The starting design was an antibody Fv directed against polynucleotide kinase. Its heavy and light chains (HC and LC) are each numbered sequentially as shown.

Target sequence: MSGWIGVDLDGTLARYDRWRGPEHIGEPIKPMLERVKSWLMQGQEVRIFTARASIPEYIPHVERWLEKNGLAGLEITNVKDFRMIELWDDRCVQVMTNKGQPIRTKGLWRDNLRKLLVKL

Starting design: VH: EVQLVESGGGLVQPGGSLRLSCAASGFFSLLFPMNWVRQAPGKGLEWVGEIKSRNDGGTTHYAESVKGRFTISRDDSKNSLYLQMNSLKTEDTAVYYCARLDTRWSGPLKILTGFDPWGQGTTVTVSS VL: DIVMTQTPLSLSVTPGQPASISCKSSQSLLYNGKYNLLNWVLQKPGQSPQRLIYEASKRASGVPDRFSGSGSGTDFTLKISRVEAEDVGVYYCMQSLGLATFGQGTKLEIK

The two are predicted to dock like this:
Amino acid sequence: MSGWIGVDLDGTLARYDRWRGPEHIGEPIKPMLERVKSWLMQGQEVRIFTARASIPEYIPHVERWLEKNGLAGLEITNVKDFRMIELWDDRCVQVMTNKGQPIRTKGLWRDNLRKLLVKL
Amino acid sequence: EVQLVESGGGLVQPGGSLRLSCAASGFFSLLFPMNWVRQAPGKGLEWVGEIKSRNDGGTTHYAESVKGRFTISRDDSKNSLYLQMNSLKTEDTAVYYCARLDTRWSGPLKILTGFDPWGQGTTVTVSS
Amino acid sequence: DIVMTQTPLSLSVTPGQPASISCKSSQSLLYNGKYNLLNWVLQKPGQSPQRLIYEASKRASGVPDRFSGSGSGTDFTLKISRVEAEDVGVYYCMQSLGLATFGQGTKLEIK
Repeated sequence: MSGWIGVDLDGTLARYDRWRGPEHIGEPIKPMLERVKSWLMQGQEVRIFTARASIPEYIPHVERWLEKNGLAGLEITNVKDFRMIELWDDRCVQVMTNKGQPIRTKGLWRDNLRKLLVKL
Repeated sequence: EVQLVESGGGLVQPGGSLRLSCAASGFFSLLFPMNWVRQAPGKGLEWVGEIKSRNDGGTTHYAESVKGRFTISRDDSKNSLYLQMNSLKTEDTAVYYCARLDTRWSGPLKILTGFDPWGQGTTVTVSS
Repeated sequence: DIVMTQTPLSLSVTPGQPASISCKSSQSLLYNGKYNLLNWVLQKPGQSPQRLIYEASKRASGVPDRFSGSGSGTDFTLKISRVEAEDVGVYYCMQSLGLATFGQGTKLEIK
């Protein structure tokens, strides 16, 4: 695939319950960490897509966390460009192309699941 | 922790061949330019060659003294770097180091920040 | 190739005294108008080389603040404000603007 996959940090790649300052990033979420590593082994470009990148002084903390978890060298950004092909984020809703409709889940538990995912 | 470990050094006769390996752990070597640097006994450090990161095309580059005789390759499934050395000469006698050319980001700009880590080195002796 | 020239090639220093090593490149090491891609490498006796300074003046993690780098363009300097016994070894400047090249090295000894 030509292009890059964006992966959010807090709540997606690292555990997150609340802001605890720029030096604190939670433990890696193993299923997502292994998914990123698998993509890298397959030659897929991955970038860490995080609001922490909006403040330059926060980036070194993210870089240290990535190195600690075997992901040194990934670009850290908060900017979408024309080469982004996917975004993995616990706080997003996929919409159907050209329809303005979310990808639906069914039933009452759907609303509870969506609320839980967004809150992260 | 990030680490590089070289292996495959030994004694070989002039004209012979040898293949060195460098195993990376704690990071994905395909994300970085990876380099071989050698040090002849009692001498300084001499750059041997580089393989660029995959996203920068994975091209190889060599010092003039080894061009045509040495080949760098990588096996991303094993997170490993190789140096194939052919037509060896006595002046190729050295300790061979593998080194990662480290980087940092300044916005979209990738800044090269020198070699880190270095491996422990593996000794190649070319002698009759 | 970018040629790196170090002076002096050897230093003998009394403990506690300063030391200074010069590195000159055959062409400017300035990248994108901002970043001097000049590195200092230390090889202690019997050890692998280790990163000391990058971007001319930035200390690598764990490097004591008695080490400082300066310079721009083609002229660079490494200074040790007070030499200690563990500072013995060979110091190399190295550029990473192009394909890497090293200076000849400066051997630092305690007098």

The Fv sat on the target through its HC. In CDR-H1, F28 lay against target helix residues K37, L40 and M41, while L31 reached target L40, G73 and L74, and F32 covered target loop residues A72 and G73. In CDR-H2, R54 and N55 met target G43 and E45, respectively. In CDR-H3, W105 rested on target L74 and E75, and R100 formed a salt bridge with target E67, which HC framework residue V2 also touched. All structures and binding effects described here were computed, not measured, and are best read as plausible estimates.

## Mutant 1: HC F27R+L30V

In the parent, HC F27 grazed target G70 and HC L30 grazed target L40. With F27R+L30V, predicted affinity was far lower. The mutant could not be placed reliably on the target. Either original residue may have supported the shape of CDR-H1, although the pair left their roles unresolved.

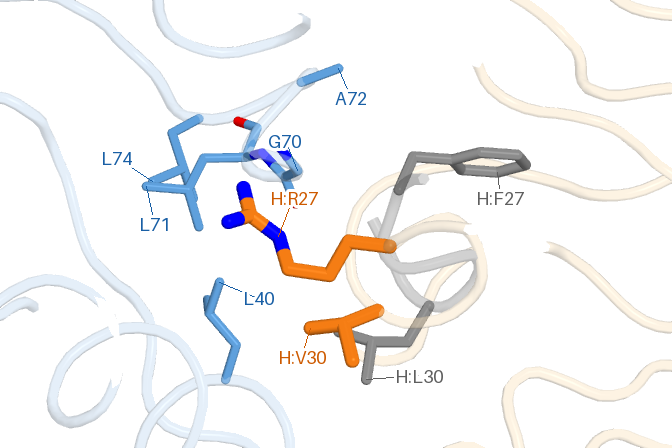
HC F27R+L30V is overlaid on the parent's pose near target L40, G70, L71, A72 and L74, with old side chains gray, new ones orange and target residues blue. The close-ups each come from a single predicted structure, whose polar contacts are dashed; the discussion ignores those that don't recur across predictions.

## Mutant 2: HC F32L

F32L exchanged the ring covering target A72 and G73 for a branched aliphatic side chain. The mutant was a much poorer predicted binder, with no dependable binding geometry. Alanine and glycine leave the backbone accessible, and a flat ring probably covered that surface better than leucine could.

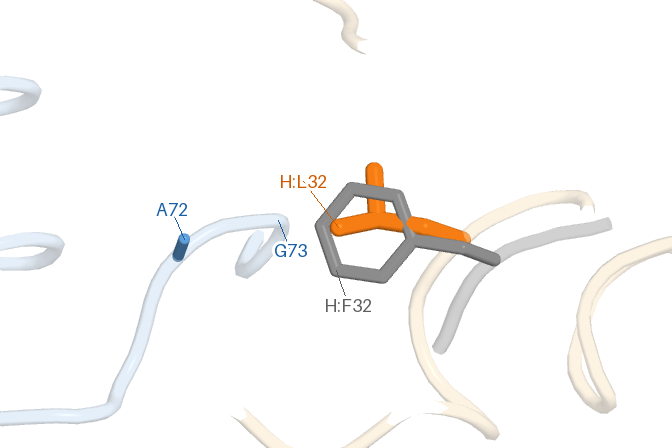
HC F32L is shown with target A72 and G73.

## Mutant 3: HC F32K+G107Y

This pair replaced HC F32, which lay on target A72 and G73, and HC G107, a CDR-H3 residue without a persistent target contact. It ranked far worse than the parent, and its placement was uncertain. A charge on the small nonpolar patch or added bulk in CDR-H3 could each have been responsible.

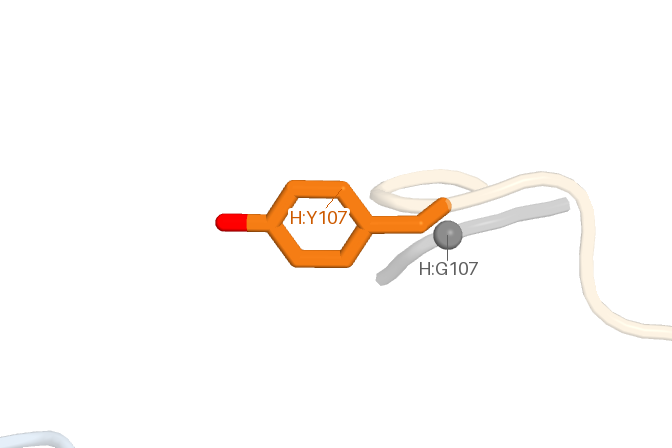
HC G107Y is overlaid on the parent's pose, with no target residue near enough to draw.

## Mutant 4: HC F27L

F27L alone altered the CDR-H1 residue that brushed target G70. The result was a large predicted loss, without a well-defined complex. So light a contact did not explain the effect, and the ring may instead have braced its own loop.

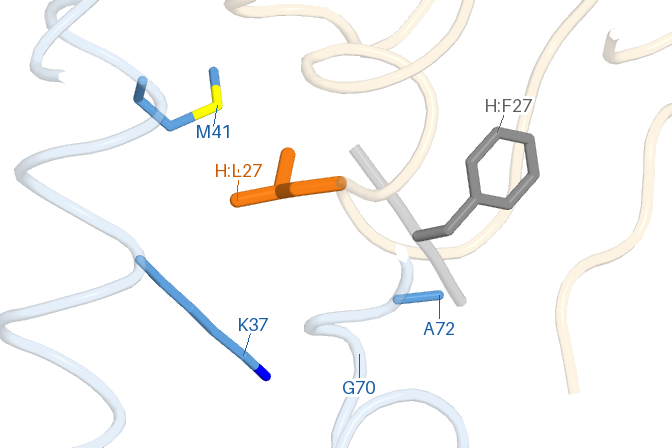
HC F27L is overlaid on the parent's pose beside target K37, M41, G70 and A72.

## Mutant 5: HC R54S+R100I

Two arginines were replaced: HC R54, which leaned on target G43, and HC R100, which paired with target E67. The combination was predicted to diminish binding sharply, and no reliable arrangement emerged. Isoleucine cannot form the salt bridge, which offered a plausible cause, but R54S may also have contributed.

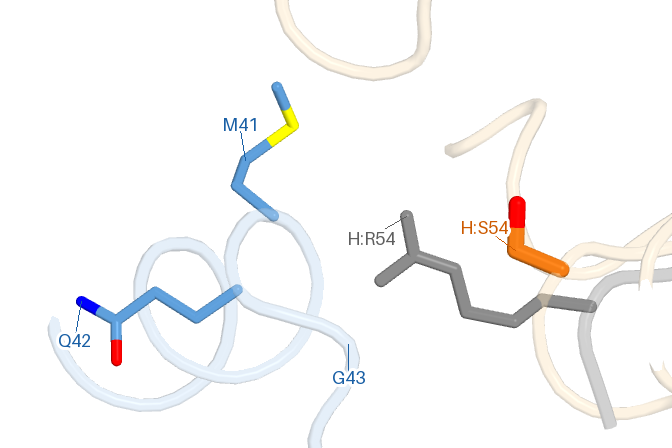
HC R54S is overlaid on the parent's pose near target M41, Q42 and G43.

## Mutant 6: HC N55K

N55K put a longer, positive side chain where asparagine had rested against target E45. Predicted affinity was far higher, and this mutant became the parent. The lysine stayed against target E45 and formed salt bridges with both E45 and E75. Pairing with these acidic loop residues apparently outweighed any repulsion from nearby target R47 and R83.

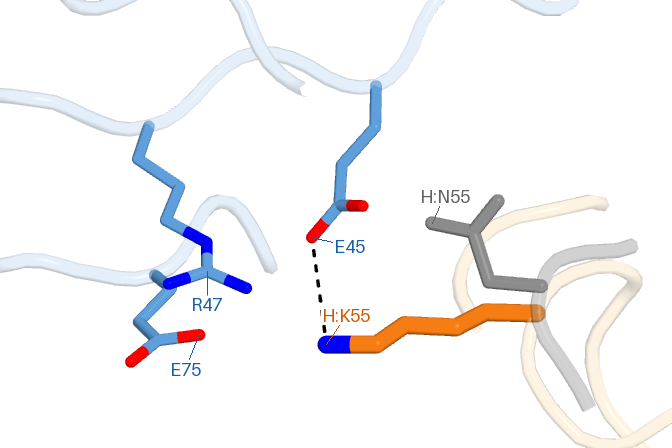
HC N55K is shown with target E45, R47 and E75.

## Mutant 7: HC W105V

In the new parent, HC W105 lay on target L74 and E75, hydrogen-bonded to the L74 backbone, and used its own backbone to bond with target E63. W105V ranked far worse. Only the bond to E63 survived, and HC V2 lost contact with target E67. Valine was probably too short to cover the loop, and its side chain cannot donate a hydrogen bond.

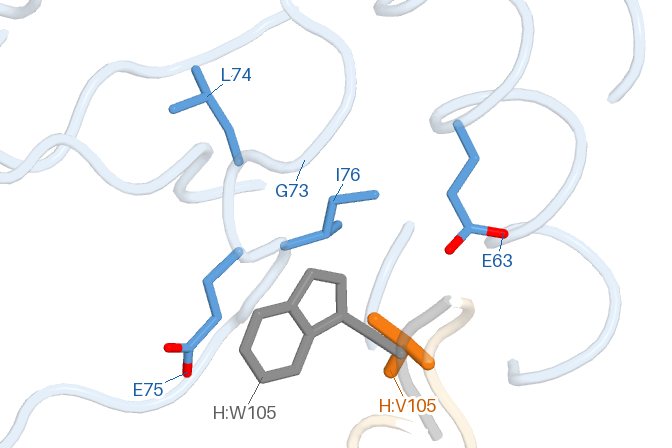
HC W105V is shown with target E63 and G73 through I76.

## Mutant 8: HC F28V

F28V shortened the side chain spanning target K37, L40 and M41. This mutant was a poorer predicted binder. Valine retained L40 and M41 but no longer reached K37, suggesting that broader hydrophobic coverage of the helix mattered.

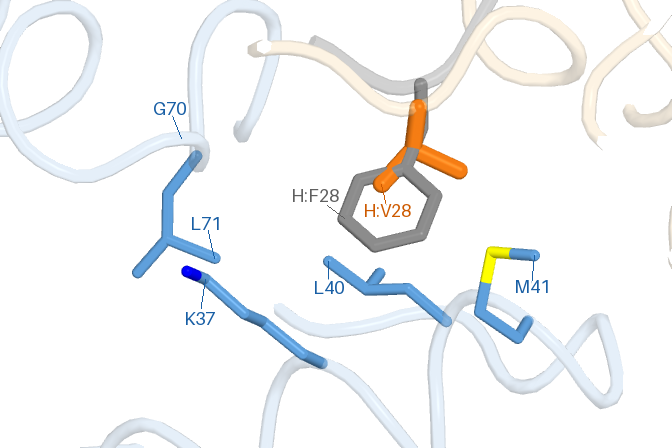
HC F28V is shown with target K37, L40, M41, G70 and L71.

## Mutant 9: HC T103I+P108H

Both replacements fell in CDR-H3, where T103 had no lasting target contact and P108 only skimmed target E75. Predicted affinity was essentially unchanged, so the parent was kept. HC I103 settled against target G73, and HC H108 hydrogen-bonded to target E75. The added contacts brought no net benefit, perhaps because desolvation or loop strain offset them.

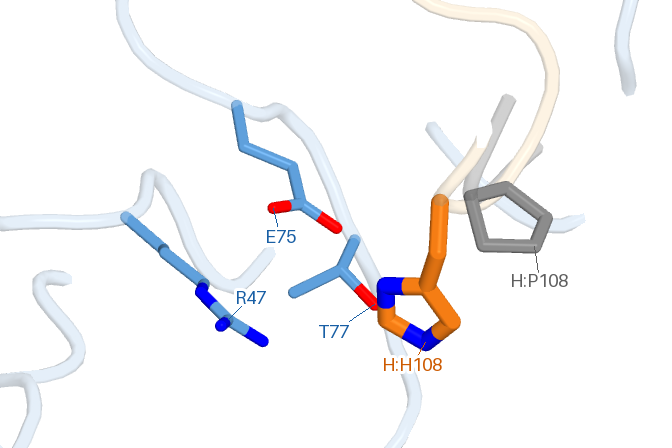
HC P108H is shown with target R47, E75 and T77.

## Mutant 10: HC K55Y

K55Y put a neutral aromatic residue in place of the lysine bridging target E45 and E75. A large predicted loss followed. Tyrosine lay against target Q44 and E45 and hydrogen-bonded to the Q44 backbone, but both salt bridges were gone. Together with the earlier asparagine, this suggested that the site favored positive charge over neutral contact.

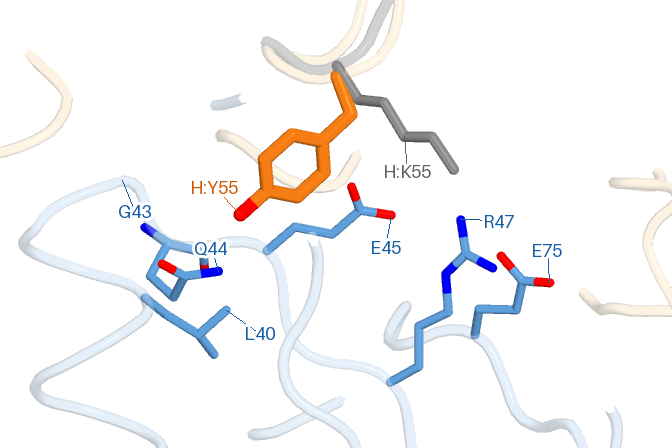
HC K55Y is shown with target residues including Q44, E45, R47 and E75.

## Mutant 11: HC W105T

W105T introduced a small polar residue where tryptophan had covered target L74 and E75. It was predicted to diminish binding. Threonine kept the backbone bond to target E63, added a side-chain hydrogen bond to it and touched target I59. The contacts with L74 and E75 were lost, as was that between HC V2 and target E67. The new helix contacts may explain why the penalty was milder than with valine.

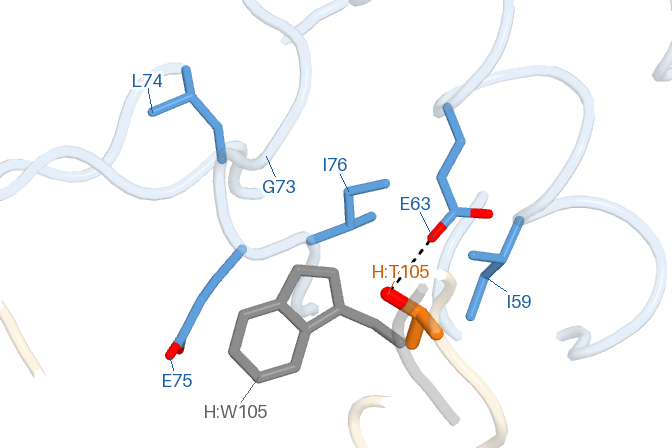
HC W105T is shown with target I59, E63 and G73 through I76.

## Mutant 12: HC L31Y

L31Y enlarged a CDR-H1 residue that sat against target L74 in the parent. Predicted affinity was much lower, and the mutant had no trustworthy orientation on the target. The longer, rigid tyrosine may not have fitted the space that leucine occupied.

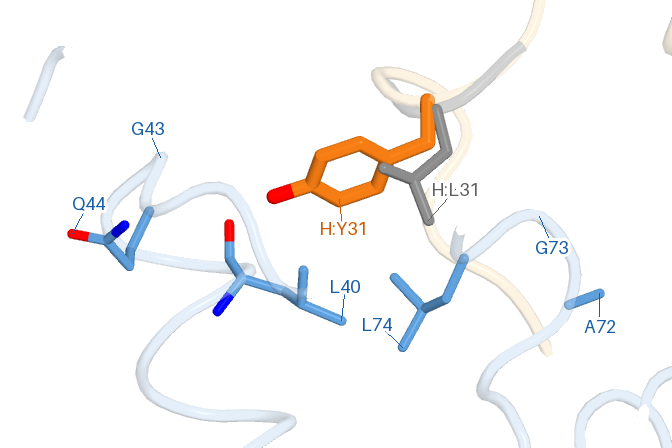
HC L31Y is overlaid on the parent's pose among target L40, G43, Q44 and A72 through L74.

## Mutant 13: HC F32V

F32V placed a small branched residue at the position covering target A72 and G73. It ranked far worse, leaving the bound geometry uncertain. As with leucine, hydrophobicity alone seemed insufficient, which pointed to the size and flatness of phenylalanine.

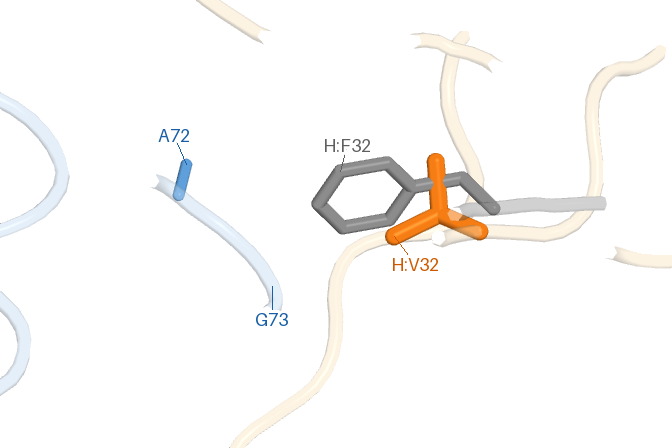
HC F32V is shown with target A72 and G73.

## Mutant 14: HC G26L+G107R

Two glycines received side chains: HC G26, in marginal contact with target E67 and G70, and HC G107, which now grazed target I76. The mutant was a far poorer predicted binder and could not be positioned with confidence. Glycine permits tight turns and close approach, either of which may have been compromised, but neither replacement was examined alone.

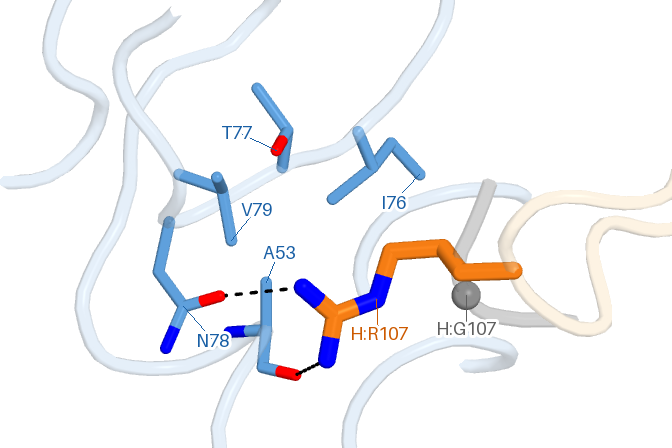
HC G107R is shown with target A53 and I76 through V79.

## Mutant 15: HC T103F+P108K

This pair changed HC T103, which lacked a consistent target partner, and HC P108, which lightly touched target E75. It gave a predicted gain and was carried forward with N55K. HC F103 lay against target G73, while HC K108 made only glancing contact with E75. A ring over the glycine or a positive charge near the acid could have helped, and their contributions could not be separated.

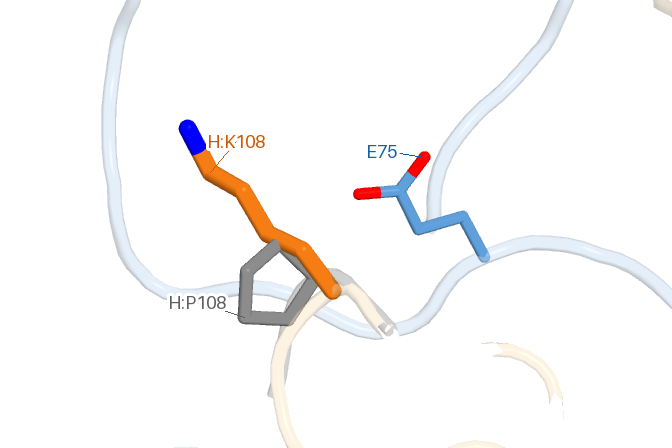
HC P108K is shown with target E75.

## Mutant 16: HC L30F

L30F introduced a ring where leucine had only just reached target L40. It was predicted to boost binding, and the mutant became the parent. Phenylalanine engaged both target L40 and M41, probably extending the hydrophobic patch beside HC F28. Elsewhere, HC K108 gained a salt bridge with target D81, HC K55 lost its bridge to target E75, and HC D102 came near the like-charged target E67. The benefit may therefore not have been purely local.

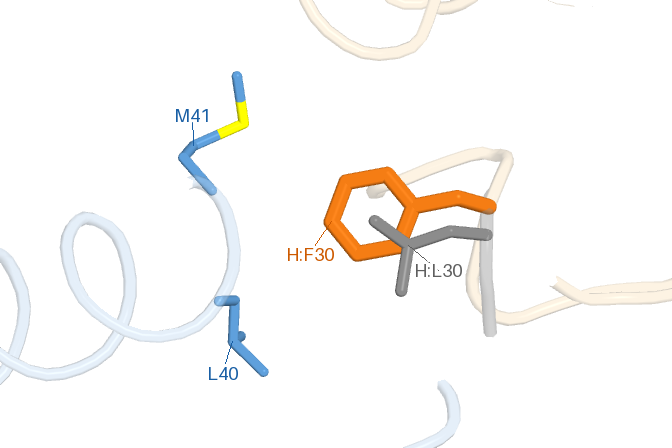
HC L30F is shown with target L40 and M41.

## Mutant 17: HC P33S + LC N32K

Neither HC P33 in CDR-H1 nor LC N32 in CDR-L1 made sustained contact with the target. With both replaced, the mutant ranked about level with the parent, which was retained. The new serine and lysine also found no stable target partner, consistent with positions outside the interface.

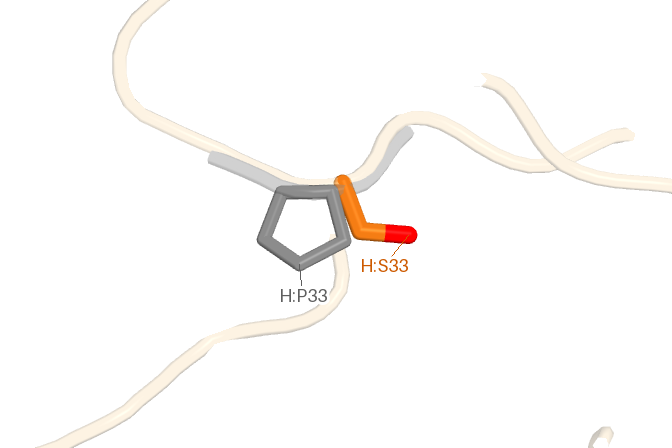
HC P33S is shown, with no target residue close enough to draw.

## The best design and what the predictions favored

The best design was mutant 16, which carried HC L30F+N55K+T103F+P108K and an unchanged LC. It was a far better predicted binder than the start, and its interface was modelled with confidence.

Final design: VH: EVQLVESGGGLVQPGGSLRLSCAASGFFSFLFPMNWVRQAPGKGLEWVGEIKSRKDGGTTHYAESVKGRFTISRDDSKNSLYLQMNSLKTEDTAVYYCARLDFRWSGKLKILTGFDPWGQGTTVTVSS VL: DIVMTQTPLSLSVTPGQPASISCKSSQSLLYNGKYNLLNWVLQKPGQSPQRLIYEASKRASGVPDRFSGSGSGTDFTLKISRVEAEDVGVYYCMQSLGLATFGQGTKLEIK

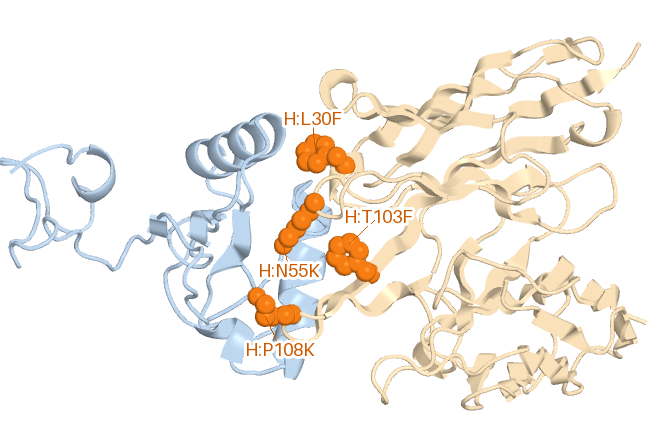
The whole final complex is shown with the target pale blue, the binder pale orange and the side chains that differ from the start as orange spheres.

The predictions favored aromatic coverage of two target surfaces. Phenylalanines at HC 28 and 30 suited the helix around target L40 and M41. On the target loop from A72 to E75, HC 32 favored phenylalanine and HC 105 favored tryptophan, which combined broad contact with hydrogen bonds to the target backbone. HC F103 joined this patch, although its gain was seen only together with K108.

Positive side chains suited the surrounding acids. In the final model, HC K55 paired with target E45, HC R100 with target E67, and HC K108 with target E75 and D81. The evidence was clearest for K55, the only one of these varied alone. Some like charges remained close, with both lysines near target R47, K55 near target R83, and HC D102 and D116 near target E67.

The predictions argued against smaller side chains at HC F27, F28, F32 or W105, tyrosine at HC 31, and a neutral residue at HC 55. On the weaker evidence of paired replacements, they also favored keeping HC R54 and R100 and avoiding bulk at HC G26 and G107.